The binder covers a patch of loops and short stretches of strand toward the C-terminal end of thiamine diphosphokinase from Eubacteriales. It is a minibinder of 75 residues in three helices. All effects on binding described here are estimated from computed structures, and none has been tested by experiment.

Target sequence: MKVLILTNGEYGDYSFCQEESHYDRVICADRGICHARALGITPDLIVGDFDSGSEEDLTYFESQGIRVLRFKPEKDETDTEIAVQQAIEMGAKEVDIYGGLGSRLDHSLANIHLLYPLLKRGISGRLLNPNNSVSLAMHQCIIKGEKGDLVSLIPFAGDVEGVTTTGLAYALHNATIPIGTSLGISNYLLGQVAEVTMKKGVLIVIKAND

Starting binder sequence: SEEERYDEVGRFINEADPATRAENQQISFRAMAQVRAVAAASGGGKGPAARRALRQIAQSYVQQREDLVRRKQQQ

Modelled complex:
């Protein structure tokens, strides 16, 4: 099962949304319903507290019988965090999140952290915008793209040990990438597929273009 | 083919001793640092001069790895 989460953040040009072909379920977090409407996407679930400004779009989807999960504003979890929890409960194996990468760096960093509960459950999670695909990896990941796409490998929570790569221009063979360094930044794809394995630790894997 | 040679070199280094893998690690990290320097100097690595510099980095990287393997095979 592949789940899409539409958040309230910045999407830029919507053209990147057309590159992904199929999702089994769509969850909108709060004002992400505005983006769903603009994209012509019908959500399976809408989550949020809806304490501001989205009434027209919410009424539009409610009139179509779309399920809405409302929660109290005083809860500690963000709407995006609840959407991730709902994706897990639906039995997701893959989760893509649109709108989680924007100009507010603190929001982007918080959303990168939300990929960790997915990783711990063996669920493939990605944050996507026009120029970036961000995921977390432990043990192994497969990176798909086009020749020349930039790939950066950044330690998440500590040193990453035993890093071995294939399909990247600057190969690593049982290497250590220490936390607090830029050593894994600015690799790139040699073709359409790369593989990264690691014996210990967690990497932030960023594929970028442009 | 160049792709076959690249893979052959990679397999050799994967099976080599830790010191050889550490030398390769330094070659790869230095190459990536050079790529970052080109991008910073040229506003993202665009234009003919930047593309020439990136090709030179890639060529030097390949040569350094092949030299490493050749030295280790002679031992």
């Amino acid at each position: 099962m592949k789940v899409l989460i539409l958040t309230n953040g910045e999407y830029g040009d919507y053209s990147f949304c057309q590159e992904e072909s199929h999702y089994d379920r769509v969850i909108c977090a709060d004002r992400g319903i505005c983006h769903a409407r603009a994209l012509g996407i019908t959500p399976d679930l809408i989550v949020g507290d809806f304490d501001s400004g989205s009434e027209e779009d919410l009424t539009y989807f409610e009139s179509q019988g779309i399920r809405v999960l409302r929660f109290k504003p005083e809860k500690d979890e963000t709407d995006t965090e609840i959407a991730v929890q709902q994706a897990i409960e639906m039995g997701a194996k893959e989760v893509d999140i649109y709108g989680g990468l924007g100009s507010r760096l603190d929001h982007s960093l918080a959303n990168i952290h939300l990929l960790y509960p997915l990783l711990k459950r063996g669920i493939s999670g990605r944050l996507l915008n026009p120029n970036n695909s961000v995921s977390l990896a432990m043990h192994q990941c497969i990176i798909k793209g086009e020749k020349g796409d930039l790939v950066s490998l950044i330690p998440f929570a500590g040193d990453v040990e035993g890093v071995t790569t294939t399909g990247l221009a600057y190969a690593l063979h049982n290497a250590t990438i220490p936390i607090g360094t830029s050593l894994g930044i600015s690799n790139y794809l040699l073709g359409q597929v790369a593989e990264v394995t690691m014996k210990k630790g967690v990497l932030i894997v960023i594929k970028a273009n442009d | 083919s160049e792709e076959e040679r690249y893979d052959e070199v990679g397999r050799f280094i994967n099976e080599a001793d830790p010191a050889t893998r550490a030398e390769n690690q330094q070659i790869s990290f230095r190459a990536m640092a050079q790529v970052r320097a080109v991008a910073a100097a040229s506003g993202g690595g665009k234009g003919p001069a930047a593309r020439r510099a990136l090709r030179q980095i890639a060529q030097s990287y390949v040569q350094q790895r092949e030299d490493l393997v050749r030295r280790k095979q002679q031992q």

How does the starting design respond to p.Glu3Ala with p.Phe29Gln? The mutant ranks far worse and cannot be placed reliably on the target. Binder Glu3 has no lasting contact, whereas Phe29, in helix 2, rests against target Leu172 and Leu183. A polar amide probably suits these leucines poorly, though the changes are not tested separately.

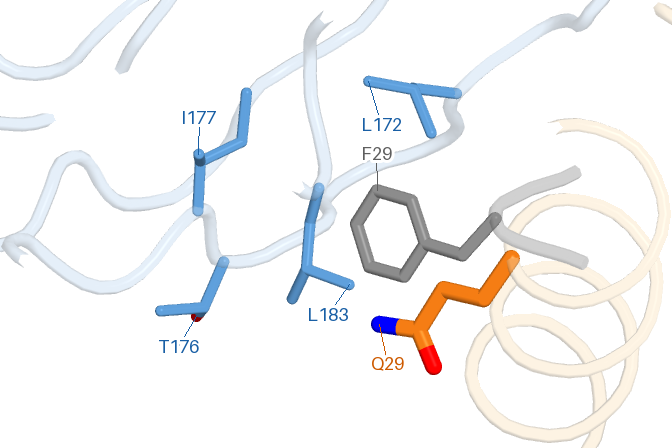
Position 29 with p.Phe29Gln overlaid on the earlier pose, showing the old side chain in gray, the new in orange, and target residues including Leu172 and Leu183 in blue. Only one of the repeated predictions is pictured each time, with dashes for its possible hydrogen bonds; a bond that most other predictions lack is treated as absent in the text.

What follows from combining p.Tyr6Glu, p.Val35Met and p.Arg36Pro? This mutant ranks worse than the start, with an uncertain placement. Originally, binder Tyr6 hydrogen-bonds to the backbone of target Leu168 and Ala169, Val35 meets target Tyr170 and Ser186, and Arg36 bonds to the backbone of target Ser182 and Ile185. Proline cannot donate those bonds and may distort helix 2, but any of the changes could contribute.

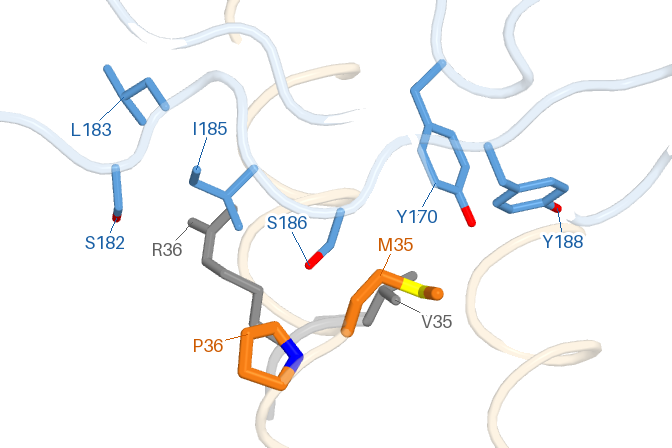
The changes p.Arg36Pro and p.Val35Met beside target Tyr170, Ser182, Ile185 and Ser186.

Where do p.Tyr6Phe, p.Met32Gln and p.Arg36Gln leave the design? It ranks far worse, and no dependable binding geometry emerges. The binder gives up the Tyr6 hydroxyl, the long reach of Arg36, and the nonpolar Met32 side chain lying against target Tyr170, Ser186 and Asn187. Their separate costs are unknown.

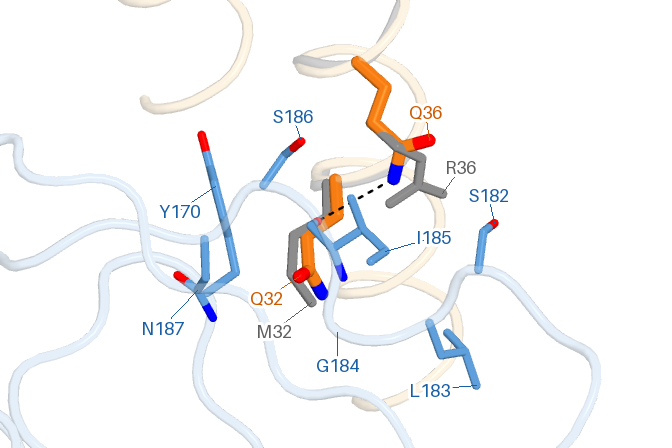
The changes p.Met32Gln and p.Arg36Gln near target Tyr170 and the stretch from Ser182 to Asn187.

What does p.Met32Thr do alone? It ranks far worse, leaving the binder without a clear placement. Short, branched threonine probably cannot fill the space that methionine occupies beside target Tyr170 and Asn187, and it is less favorable in a helix.

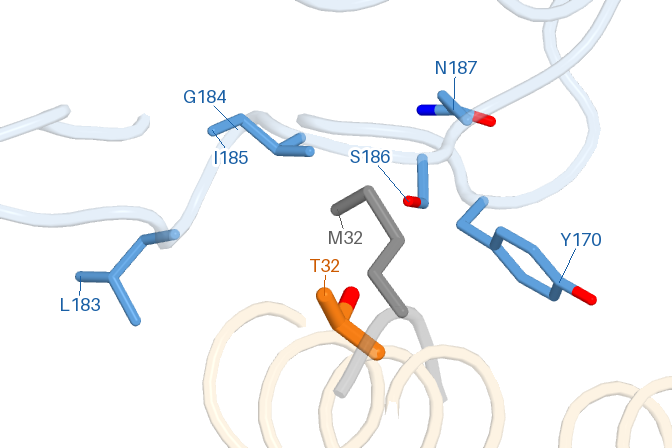
An overlay of p.Met32Thr on the earlier pose, with target Tyr170, Ser186 and Asn187.

How do p.Asn14Thr, p.Asn24Leu and p.Phe29Trp fare together? They rank far worse, so the start remains the best design so far. Binder Asn14 normally hydrogen-bonds to target His173, and Asn24 to the backbone of target Ala171. Leucine cannot replace the latter bond, and tryptophan may crowd the target leucines, but the mutant's pose is too uncertain to confirm either explanation.

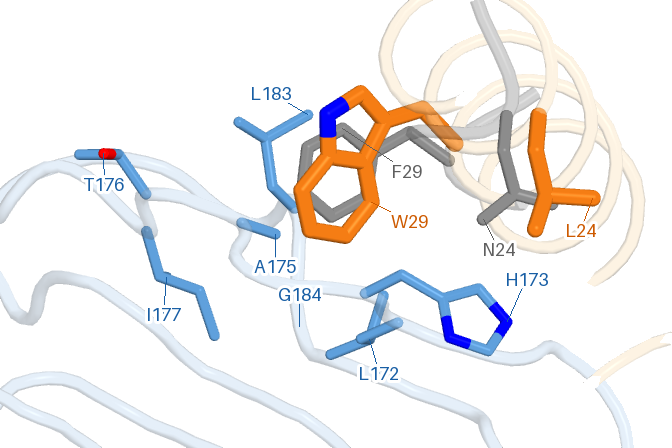
The changes p.Phe29Trp and p.Asn24Leu alongside target Leu172, His173 and Leu183.

What happens with p.Gln25Asn in helix 2? The mutant ranks far better and becomes the best design so far. Glutamine contacts target Ala175 and hydrogen-bonds to the Thr176 backbone. Asparagine bonds instead to the backbone of target His173 and nestles against Leu172, His173 and Ala175, while binder Phe29 also gains contact with Ala175. The shorter amide appears to fit this loop more closely.

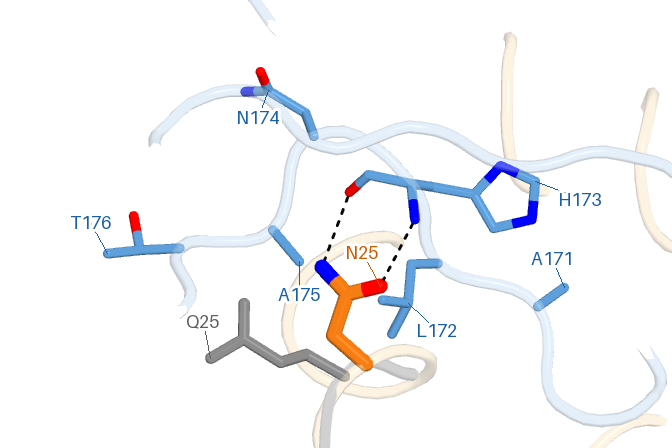
The change p.Gln25Asn among target Leu172, His173, Ala175 and Thr176.

With Asn25 retained, what comes of p.Ala39Arg and p.Ala58Tyr? The pair ranks better, and both are carried forward. Binder Arg39 reaches target Leu150 and forms a salt bridge with Asp210, where alanine has no stable contact. In helix 3, Tyr58 replaces a glancing contact with packing against target Ala169, Tyr170 and Leu190. Either gain may outweigh the contacts lost by binder Phe29, Val35 and Lys46 with target Ala175, Ser186 and Asp210, respectively.

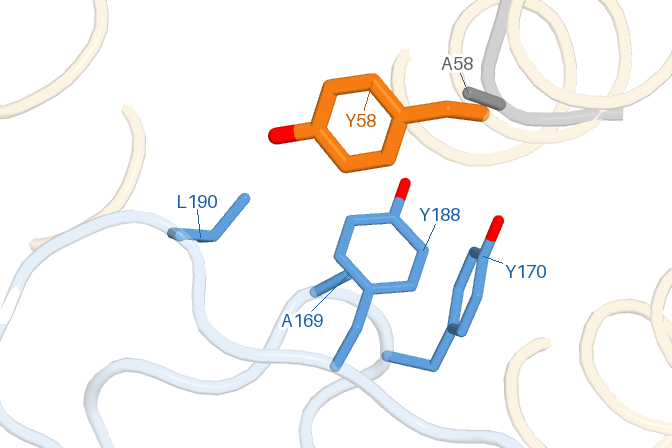
The change p.Ala58Tyr next to target Ala169, Tyr170, Tyr188 and Leu190.

What is the effect of p.Arg36Leu with p.Arg65Leu? The result ranks far worse than the best design so far. Binder Leu36 only brushes target Ile185 and Ser186, and arginine's backbone hydrogen bonds are gone. Binder Asn25 and Tyr58 also lose some packing. Since Arg65 has only marginal contact beforehand, and Leu65 none that persists, position 36 is the likelier cause.

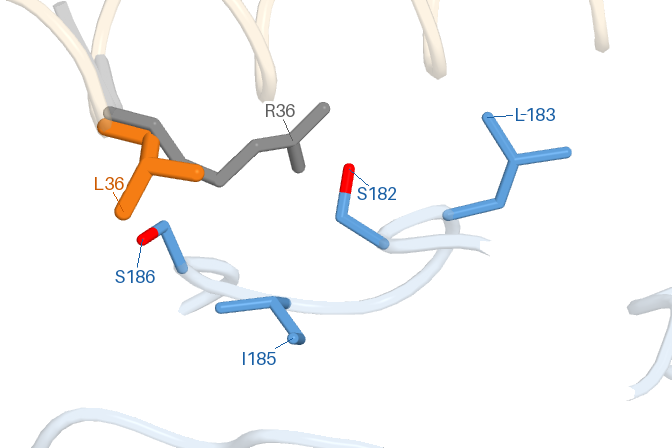
The change p.Arg36Leu facing target Ser182, Leu183, Ile185 and Ser186.

How does p.Gly44Tyr, in a binder loop, compare? It ranks about the same and is not kept. Glycine and tyrosine both just graze target Asp210, so the ring seems to add little to the interface.

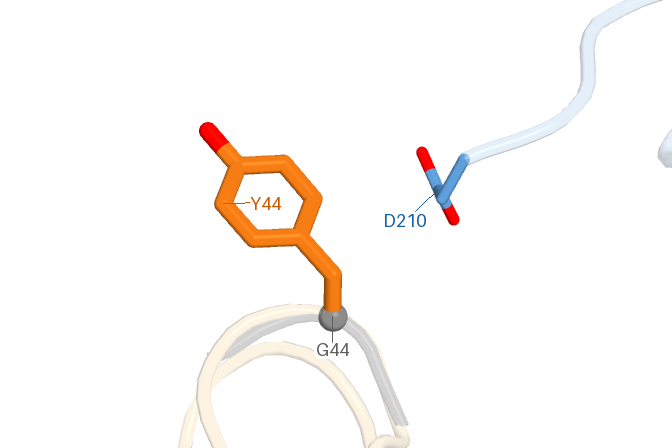
The change p.Gly44Tyr with target Asp210.

Where does p.Tyr58Leu stand? It ranks worse, and Tyr58 stays. Leucine still meets target Tyr170 but misses Ala169 and Leu190, and binder Tyr61 also loses its packing with Ala169. Binder Arg65 gains a hydrogen bond to target His173, apparently too little to compensate. Tyrosine's broad ring probably spans this patch better than leucine or alanine can.

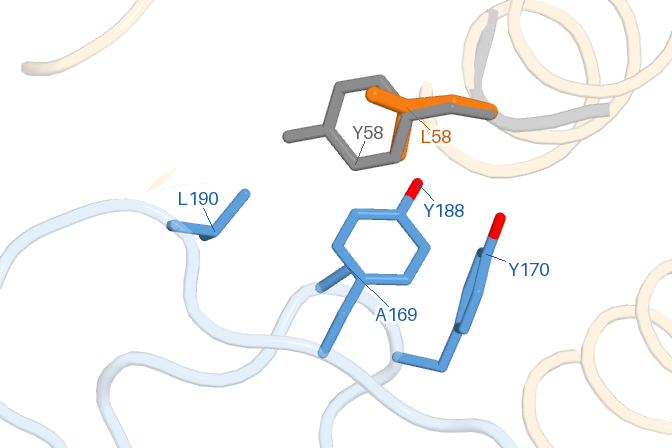
The change p.Tyr58Leu beside target Ala169, Tyr170 and Leu190.

What results from p.Asn25Thr plus p.Met32Glu? This mutant ranks far worse, and it is modelled on a different part of the target. Binder Thr25 leaves the His173 loop for target Thr59 and Glu62. Binder Glu32 contacts target Phe50, hydrogen-bonds to Ser52 and pairs with Arg70, but lies near the like charge of Asp30. A charge in methionine's place may disfavor the original site, although losing Asn25 could matter too.

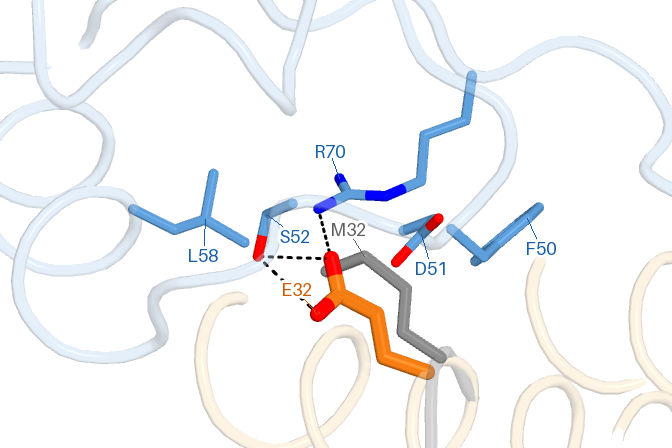
The change p.Met32Glu, with the binders superimposed, near target Phe50, Ser52 and Arg70.

How does the design take p.Asn25Phe, p.Arg36Pro and p.Tyr61Phe? It ranks far worse, with no trustworthy pose. Each change removes a group that hydrogen-bonds to target backbone: binder Asn25 to His173, Arg36 to Ser182 and Ile185, and Tyr61 to Ala171. Those losses, perhaps with helix strain from proline, plausibly explain the result.

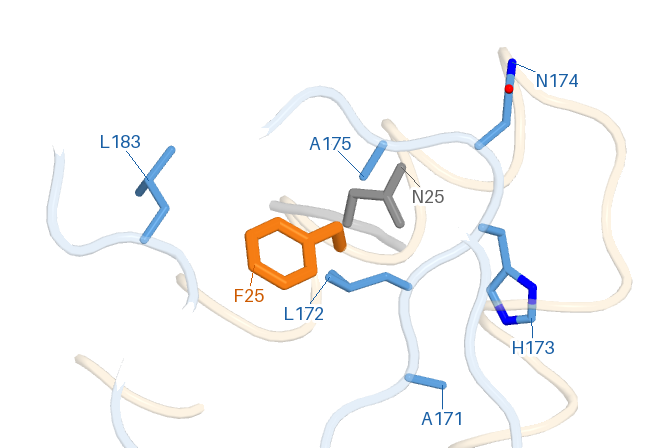
An overlay of p.Asn25Phe on the earlier pose, with target Leu172, His173 and Ala175.

What do p.Tyr6Leu, p.Arg21Gln and p.Lys72Val do together? The mutant ranks better and becomes the best design so far. Binder Leu6 gives up tyrosine's contacts with target Leu168 and Leu190, Gln21 lies against target His173 as arginine does, and position 72 stays out of the interface. Binder Arg65 gains a hydrogen bond to His173, but the contacts do not clearly explain the improvement or single out one change.

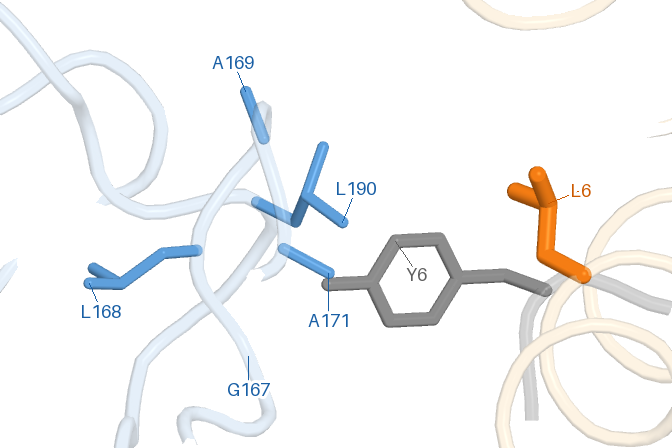
The change p.Tyr6Leu with target Leu168, Ala169 and Leu190.

On that background, how do p.Gly10Asn and p.Gln63Arg perform? The ranking is about unchanged, and neither is retained. Binder Gly10 skims target His173, and asparagine adds only a faint touch of Ala171. Neither residue at binder position 63 holds a target contact.

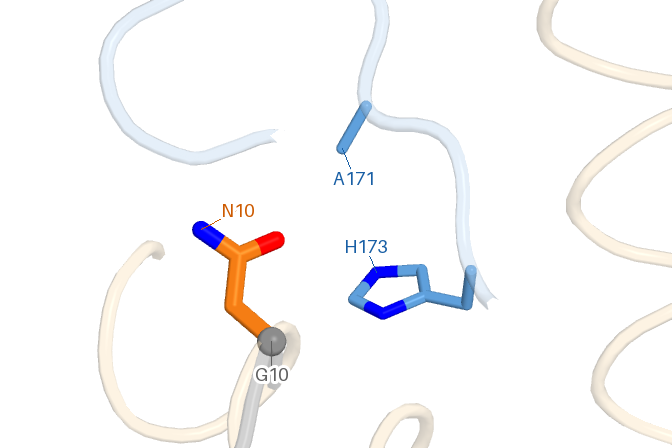
The change p.Gly10Asn near target Ala171 and His173.

What does p.Asn14Ala do in helix 1? It ranks about level with the best design so far, which keeps Asn14. Alanine scarcely reaches target His173, and the hydrogen bonds to it from binder positions 14 and 65 both disappear. These bonds therefore seem to add little to predicted binding.

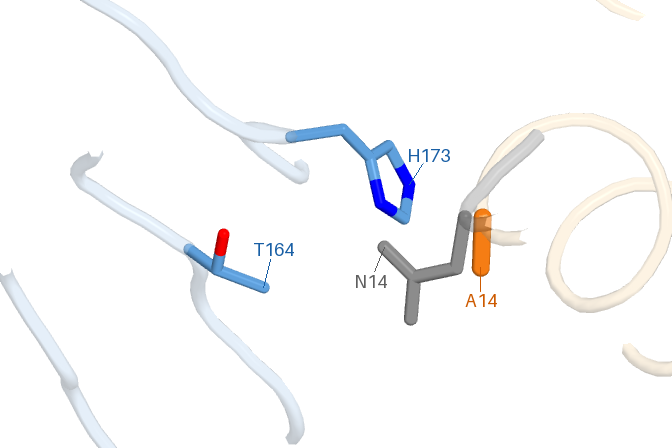
The change p.Asn14Ala alongside target Thr164 and His173.

The best design overall carries p.Tyr6Leu, p.Arg21Gln, p.Gln25Asn, p.Ala39Arg, p.Ala58Tyr and p.Lys72Val. It ranks far better than the start, and its interface is predicted with confidence.

Final binder sequence: SEEERLDEVGRFINEADPATQAENNQISFRAMAQVRAVRAASGGGKGPAARRALRQIYQSYVQQREDLVRRVQQQ

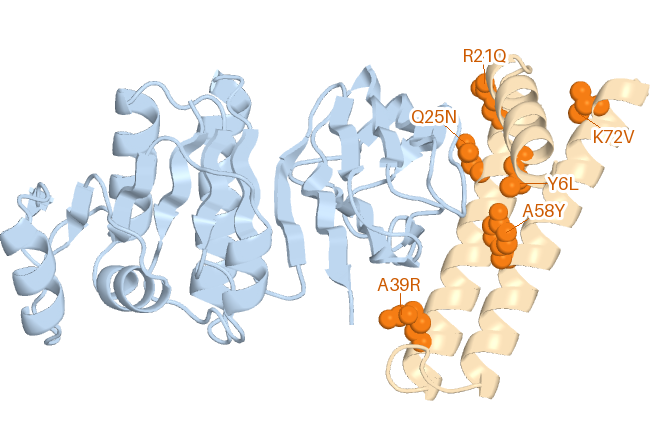
The whole final complex, with the target pale blue, the binder pale orange, and side chains that differ from the start as orange spheres.

For this target, the predictions favor a binder whose second helix combines nonpolar packing with hydrogen bonds to exposed loop backbone. Single changes give the clearest evidence: a short amide at binder position 25 for the backbone of target His173, a long nonpolar methionine at 32 beside target Tyr170, and, in helix 3, a broad tyrosine at 58 across target Ala169, Tyr170 and Leu190. Combined changes suggest keeping binder Phe29 against the target leucines, Arg36 for the backbone of target Ser182 and Ile185, and Arg39 opposite target Asp210. Binder Asn24, Ser28 and Tyr61 supply polar groups to the backbone of target Ala171, though none is tested alone.

The predictions argue against threonine at 32 and, less directly, against other polar or charged residues there, glutamine or tryptophan at 29, and proline, leucine or glutamine at 36. Enlarging peripheral binder positions such as 10 and 44 brings no evident predicted gain.